# Reshaping a minibinder against a phage tail assembly chaperone

The starting design is a 65-residue minibinder of three helices, and it lays the first along a largely helical face of its target, a phage tail assembly chaperone from Ligilactobacillus acidipiscis. The structures here, and the binding outcomes judged from them, are computed rather than measured.

Target sequence: MKIKVEQFKKTPFEVKASNKNVTAAYELQLNFAKVSQKMEQEDIDPMDIMQLNLDTTNHVIQFVCDILKLNDKQKDILEDMETQETTELATRISMRLMGMSEAEIASANEDKNGEEESPKK

Starting binder sequence: SEEERSLRGKARYLTFRDLALAFFNGDFTPEGRREYRRVARRAERMMEAVEEARSPEELRRLRRQ

On binder helix 1, Phe16, Ala20, Phe23 and Phe24 gather around the target's Phe32, while Tyr13 lies against the target's Met95 and Met100. Phe28, in the following loop, rests on target Ile49 and Met50. Helix 2 meets the target around Ser36 to Glu42, and helix 3 adds a salt bridge to its Asp111. Each variant is compared with the reference, the best design so far, and every mutation is in the binder.

## Tyr13 to Val, Phe16 to Trp, Leu19 to Val and Phe23 to Ile

This variant scores far below the reference and cannot be placed reliably on the target. Tyr13 and Phe23 give up well-packed rings, while tryptophan adds bulk between target Phe32 and Met95. Any of these could spoil the fit, and their effects cannot be separated from that of the peripheral Leu19.

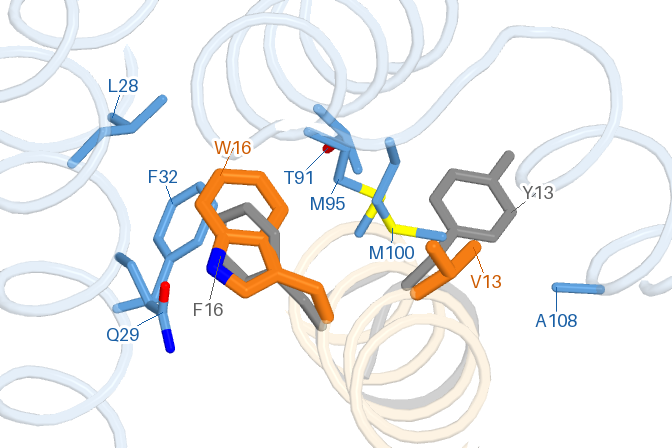
Tyr13 to Val and Phe16 to Trp, with old side chains gray, new ones orange, and target residues including Phe32, Thr91 and Met95 blue. These views use one predicted model apiece and draw its polar contacts as dashes; only those that persist from model to model count as bonds in the text.

## Leu14 to Val and Leu21 to Gln

The pair is predicted to bind worse. Val14 keeps the contact with target Ala108, but Gln21 exchanges packing against target Gln84 and Thr87 for a hydrogen bond to Glu88. That lost packing is the likelier cause, though neither mutation is isolated.

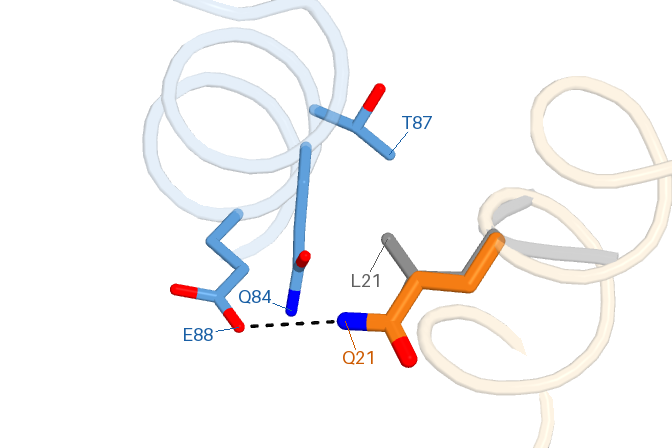
Leu21 to Gln beside target Gln84, Thr87 and Glu88.

## Phe23 to Gln

This mutation is expected to reduce affinity. Glutamine hydrogen-bonds to target Asn53 and Thr56 but no longer reaches Phe32 or Leu52, and helix 2 loses polar links to target Ser36 and Glu42. The new bonds apparently do not repay the loss of a ring in this mostly hydrophobic patch.

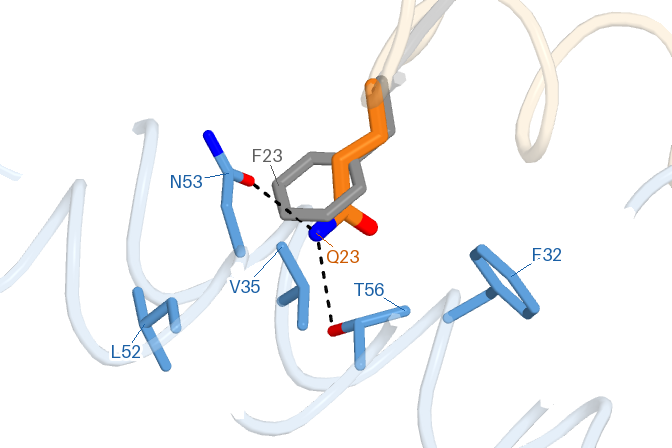
Phe23 to Gln among target Phe32, Val35, Leu52, Asn53 and Thr56.

## Arg17 to Ser and Phe23 to Tyr

Predicted binding is far worse, and no dependable model of the complex emerges. Serine is probably too short to replace Arg17, which lies on target Thr91 and hydrogen-bonds to Asn109. Tyrosine keeps the ring at 23 but adds a hydroxyl that may be hard to accommodate. Either could be responsible.

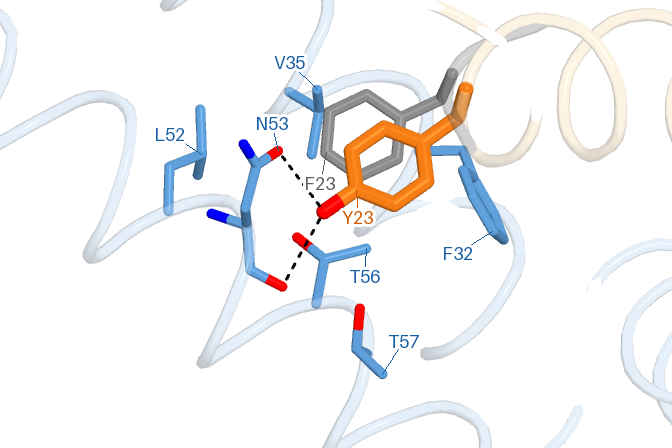
Phe23 to Tyr with target residues including Phe32, Leu52, Asn53 and Thr56.

## Leu21 to Val

This single mutation scores far below the reference. Valine still touches target Gln84 but loses Thr87. It is shorter than leucine and branches at the beta carbon, which helices tolerate less well, so both reach and helix stability may suffer. The contact change alone seems small for so large a drop.

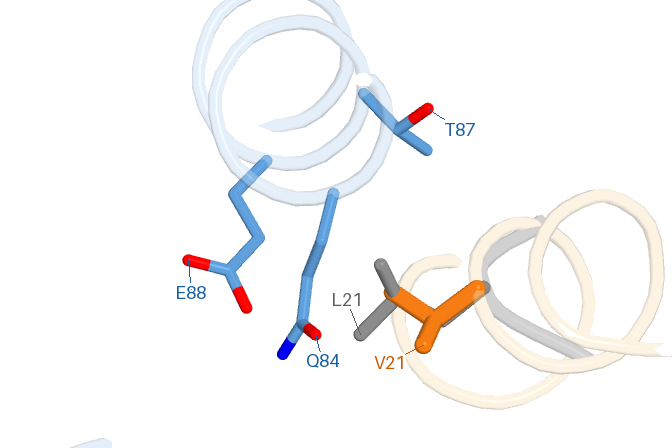
Leu21 to Val next to target Gln84, Thr87 and Glu88.

## Arg17 to Met and Phe23 to His

Together these are expected to reduce affinity. Met17 packs against target Glu88 and Thr91 but forfeits the hydrogen bond to Asn109. His23 stays on target Phe32 and bonds to Asn53 while losing Val35 and Leu52, and binder Tyr36 loses its bond to target Ser36. As with glutamine, added polarity at 23 comes with less hydrophobic contact, although Met17 may share the blame.

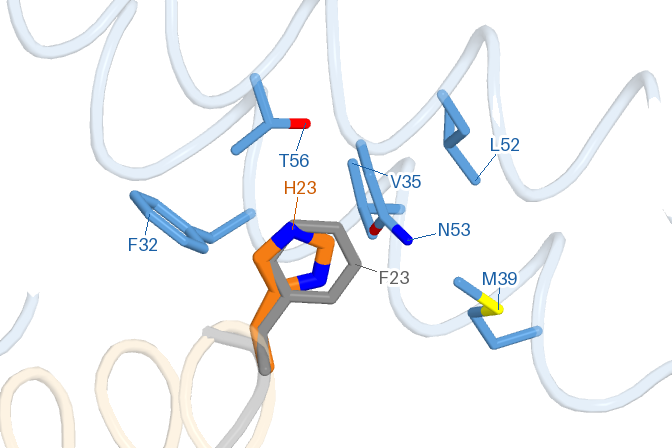
Phe23 to His amid target Phe32, Val35, Met39, Leu52, Asn53 and Thr56.

## Arg41 to Lys

The variant scores about level with the reference and is not kept. Lysine only grazes target Glu40, where arginine forms a salt bridge, and the bridge from binder Arg37 to target Glu42 also goes. Binder Lys10 gains contact with target Glu104. Neither lost bridge appears essential.

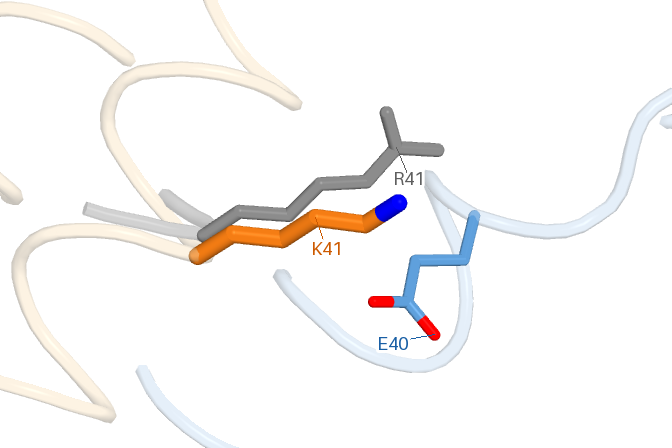
Arg41 to Lys opposite target Glu40.

## Leu21 to Tyr

Tyrosine here is predicted to bind far worse, leaving the binder's position uncertain. The space leucine occupies against target Gln84 and Thr87 may be too tight for a rigid ring. Taken with valine, this suggests a site sensitive to shape as well as size.

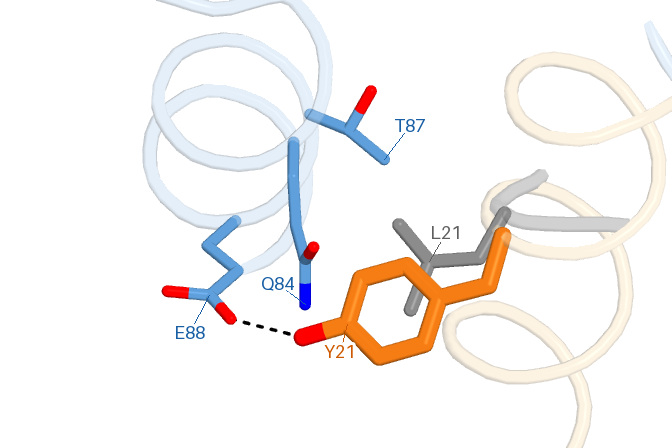
Leu21 to Tyr alongside target Gln84, Thr87 and Glu88.

## Lys10 to Leu and Leu19 to Ile

This pair scores far below the reference, with no trustworthy bound arrangement. Lys10 lies along target Met100 and Ala108 and hydrogen-bonds to Ser107, a bond that leucine's side chain cannot make. Leu19 only brushes the target, but isoleucine brings beta branching into the helix. The cause remains unresolved.

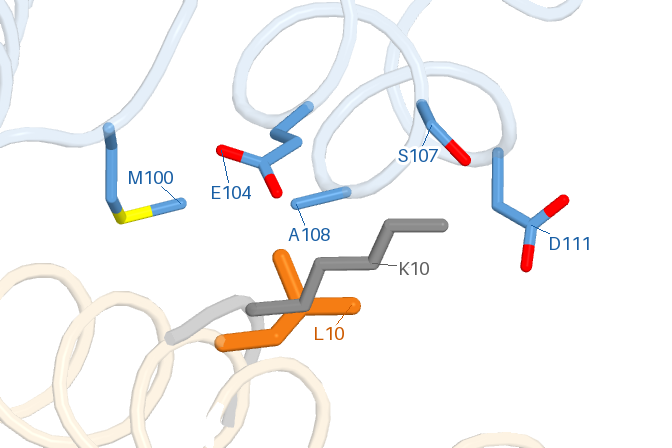
Lys10 to Leu near target Met100, Glu104, Ser107, Ala108 and Asp111.

## Tyr13 to Gln

The mutation is expected to reduce affinity. Tyrosine spans target Thr91, Met95, Met100, Ile105 and Ala108 and hydrogen-bonds to Asn109. Glutamine instead bonds to target Gln29 and touches Met95 and Met98. Other contacts shift too, with binder Lys10 trading its bond to target Ser107 for a salt bridge to Glu104. The ring's broad coverage seems worth more than these replacements.

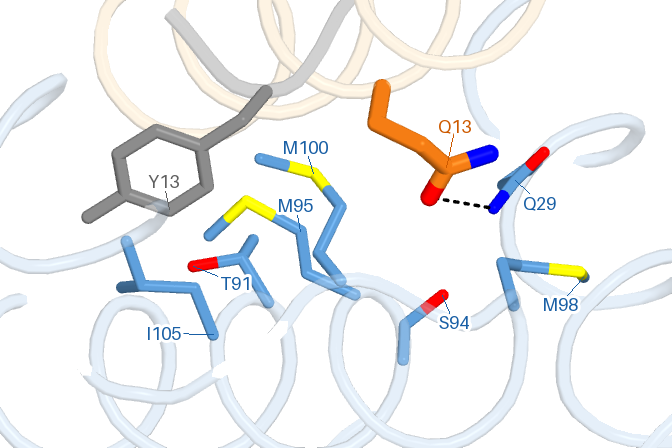
Tyr13 to Gln with target residues including Gln29, Met95, Met98 and Met100.

## Arg12 to Tyr and Leu21 to Ile

The variant is predicted to bind far worse and finds no reliable seat on the target. Arg12 has only a glancing contact with target Met95, so suspicion falls on Ile21, which is beta-branched like valine. A contribution from Tyr12 cannot be excluded.

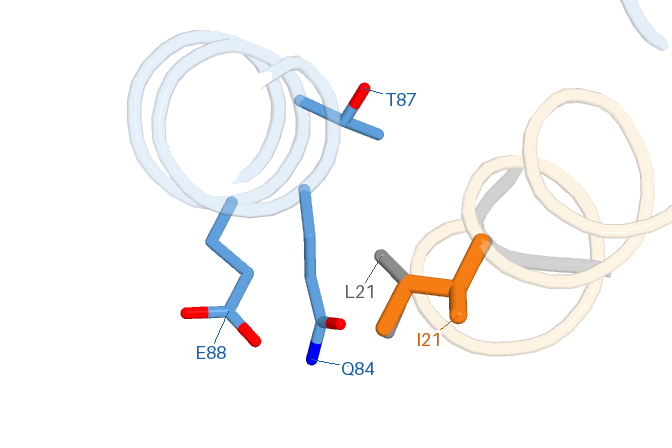
Leu21 to Ile by target Gln84, Thr87 and Glu88.

## Phe28 to Asn

This mutation scores above the starting design and gives a new reference. Phenylalanine rests on target Ile49, Met50 and Asn53. Asparagine keeps Ile49, reaches target Pro46 and hydrogen-bonds to its backbone. A small polar residue may suit this loop at the interface edge better than a ring. The gain comes despite losing the salt bridge from binder Arg37 to target Glu42.

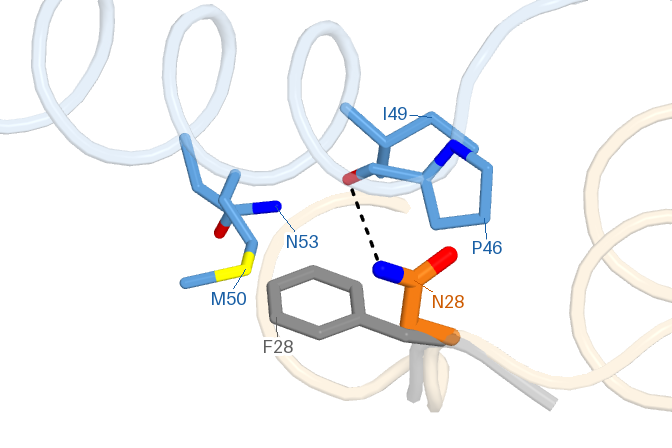
Phe28 to Asn beside target Pro46, Ile49, Met50 and Asn53.

## Arg41 to Tyr

Added to the Asn28 reference, this is predicted to bind worse and is dropped. The salt bridge to target Glu40 disappears, and tyrosine makes no lasting contact in return. Since lysine is tolerated without the bridge, positive charge near this acidic patch may matter more than a particular pairing.

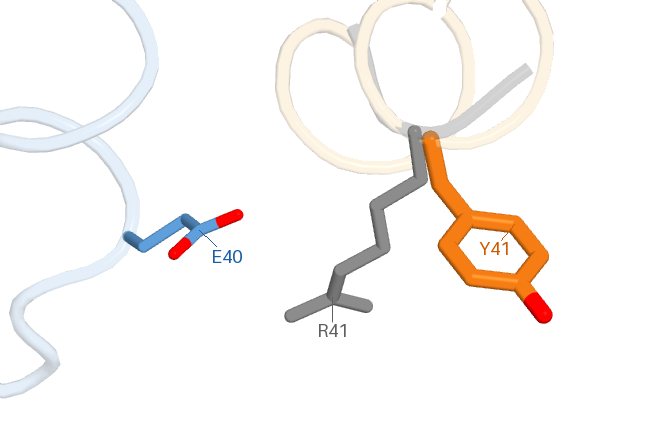
Arg41 to Tyr opposite target Glu40.

## Phe24 to Leu

Leucine is expected to enhance affinity and is carried forward. It keeps target Phe32 and Thr56, gives up Thr57, Val60 and Thr83, and picks up Thr87. Next door, binder Phe23 gains contact with target Met39. A smaller hydrophobic side chain may let the helix settle more comfortably, even though it touches less of the target itself.

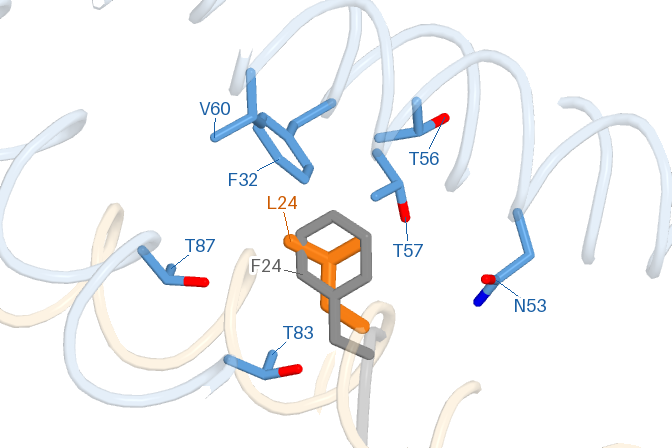
Phe24 to Leu among target residues including Phe32, Thr56, Val60 and Thr87.

## Lys10 to Gln, Asn25 to Gln, Asp27 to Ser and Val50 to Ile

The combination is predicted to bind better, and all four join the reference. Gln10 replaces lysine's hydrogen bond to target Ser107 with one to the backbone of Ala108. The longer Gln25 settles against target Thr83, while Ser27 and the backbone of binder Leu24 both bond to target Asn53. Ile50, like the valine before it, has no persistent target contact.

In exchange, binder Asn28 loses its bond to target Pro46, and binder Arg41 its bridge to target Glu40, which now has binder Glu44 close by. The new hydrogen bonds plausibly outweigh these costs, but no one mutation can be credited.

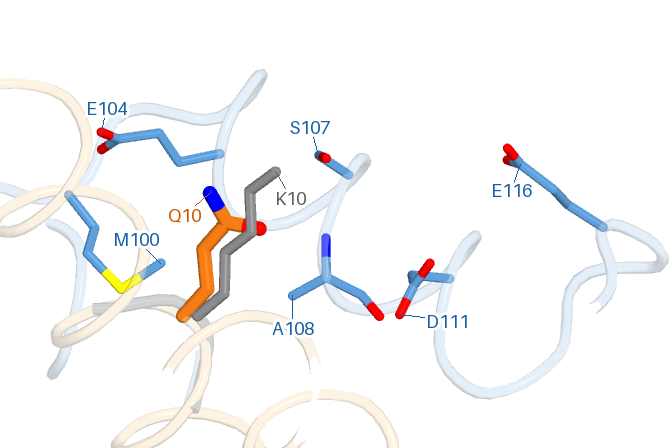
Lys10 to Gln with target residues including Met100, Glu104, Ser107 and Ala108.

## Gly9 to Met and Glu48 to Pro

This variant scores above the reference, and both mutations are kept. Where glycine hardly meets the target, Met9 packs against its Met100, and methionine also favors a helix more than glycine does. Position 48 makes no stable target contact before or after. Elsewhere, binder Leu14 and Gln65 lose contacts with target Lys112, which now lies near the like-charged binder Arg17. The added packing is the simplest explanation, though an indirect effect of proline on helix 2 is possible.

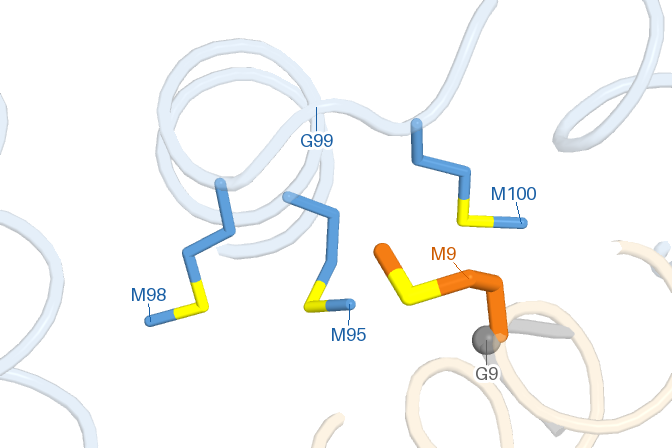
Gly9 to Met beside target Met95, Met98, Gly99 and Met100.

## The resulting design

This last variant is the best overall, scoring far above the start with a confidently modelled interface. It carries Met9, Gln10, Leu24, Gln25, Ser27, Asn28, Pro48 and Ile50.

Final binder sequence: SEEERSLRMQARYLTFRDLALAFLQGSNTPEGRREYRRVARRAERMMPAIEEARSPEELRRLRRQ

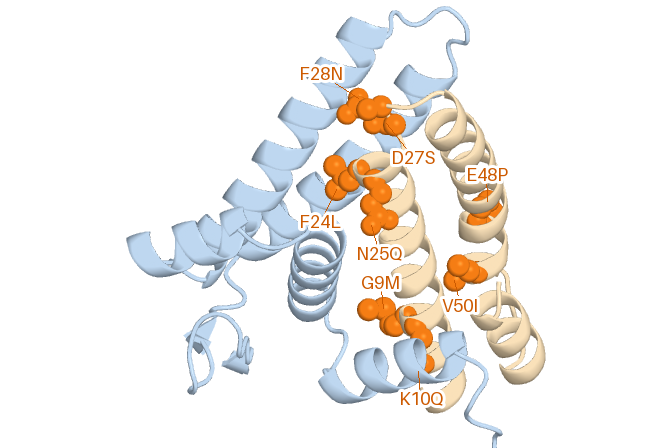
The whole final complex, with the target pale blue, the binder pale orange and side chains that differ from the start as orange spheres.

## What this target wants from a binder

The predictions favor a helix with a closely fitted hydrophobic face. Binder Tyr13 covers the target's Met95 and Met100 patch, Leu21 fits against its Gln84 and Thr87, and Phe23 sits among its Val35, Met39 and Leu52. Single mutations support keeping all three. Binder Phe16, against target Phe32, and Arg17, bonded to target Asn109, also look important, though they are changed only alongside other residues. Bigger is not always favored: leucine scores above phenylalanine at 24, as does asparagine at 28.

Around that core, the favored design has neutral polar side chains at binder positions 10, 25 and 27 and a methionine at 9, all supported only by combined mutations. A positive residue at 41 is preferred to tyrosine. The predictions argue against beta-branched or aromatic residues at 21, and against giving up the ring packing at 13 or 23 for new hydrogen bonds.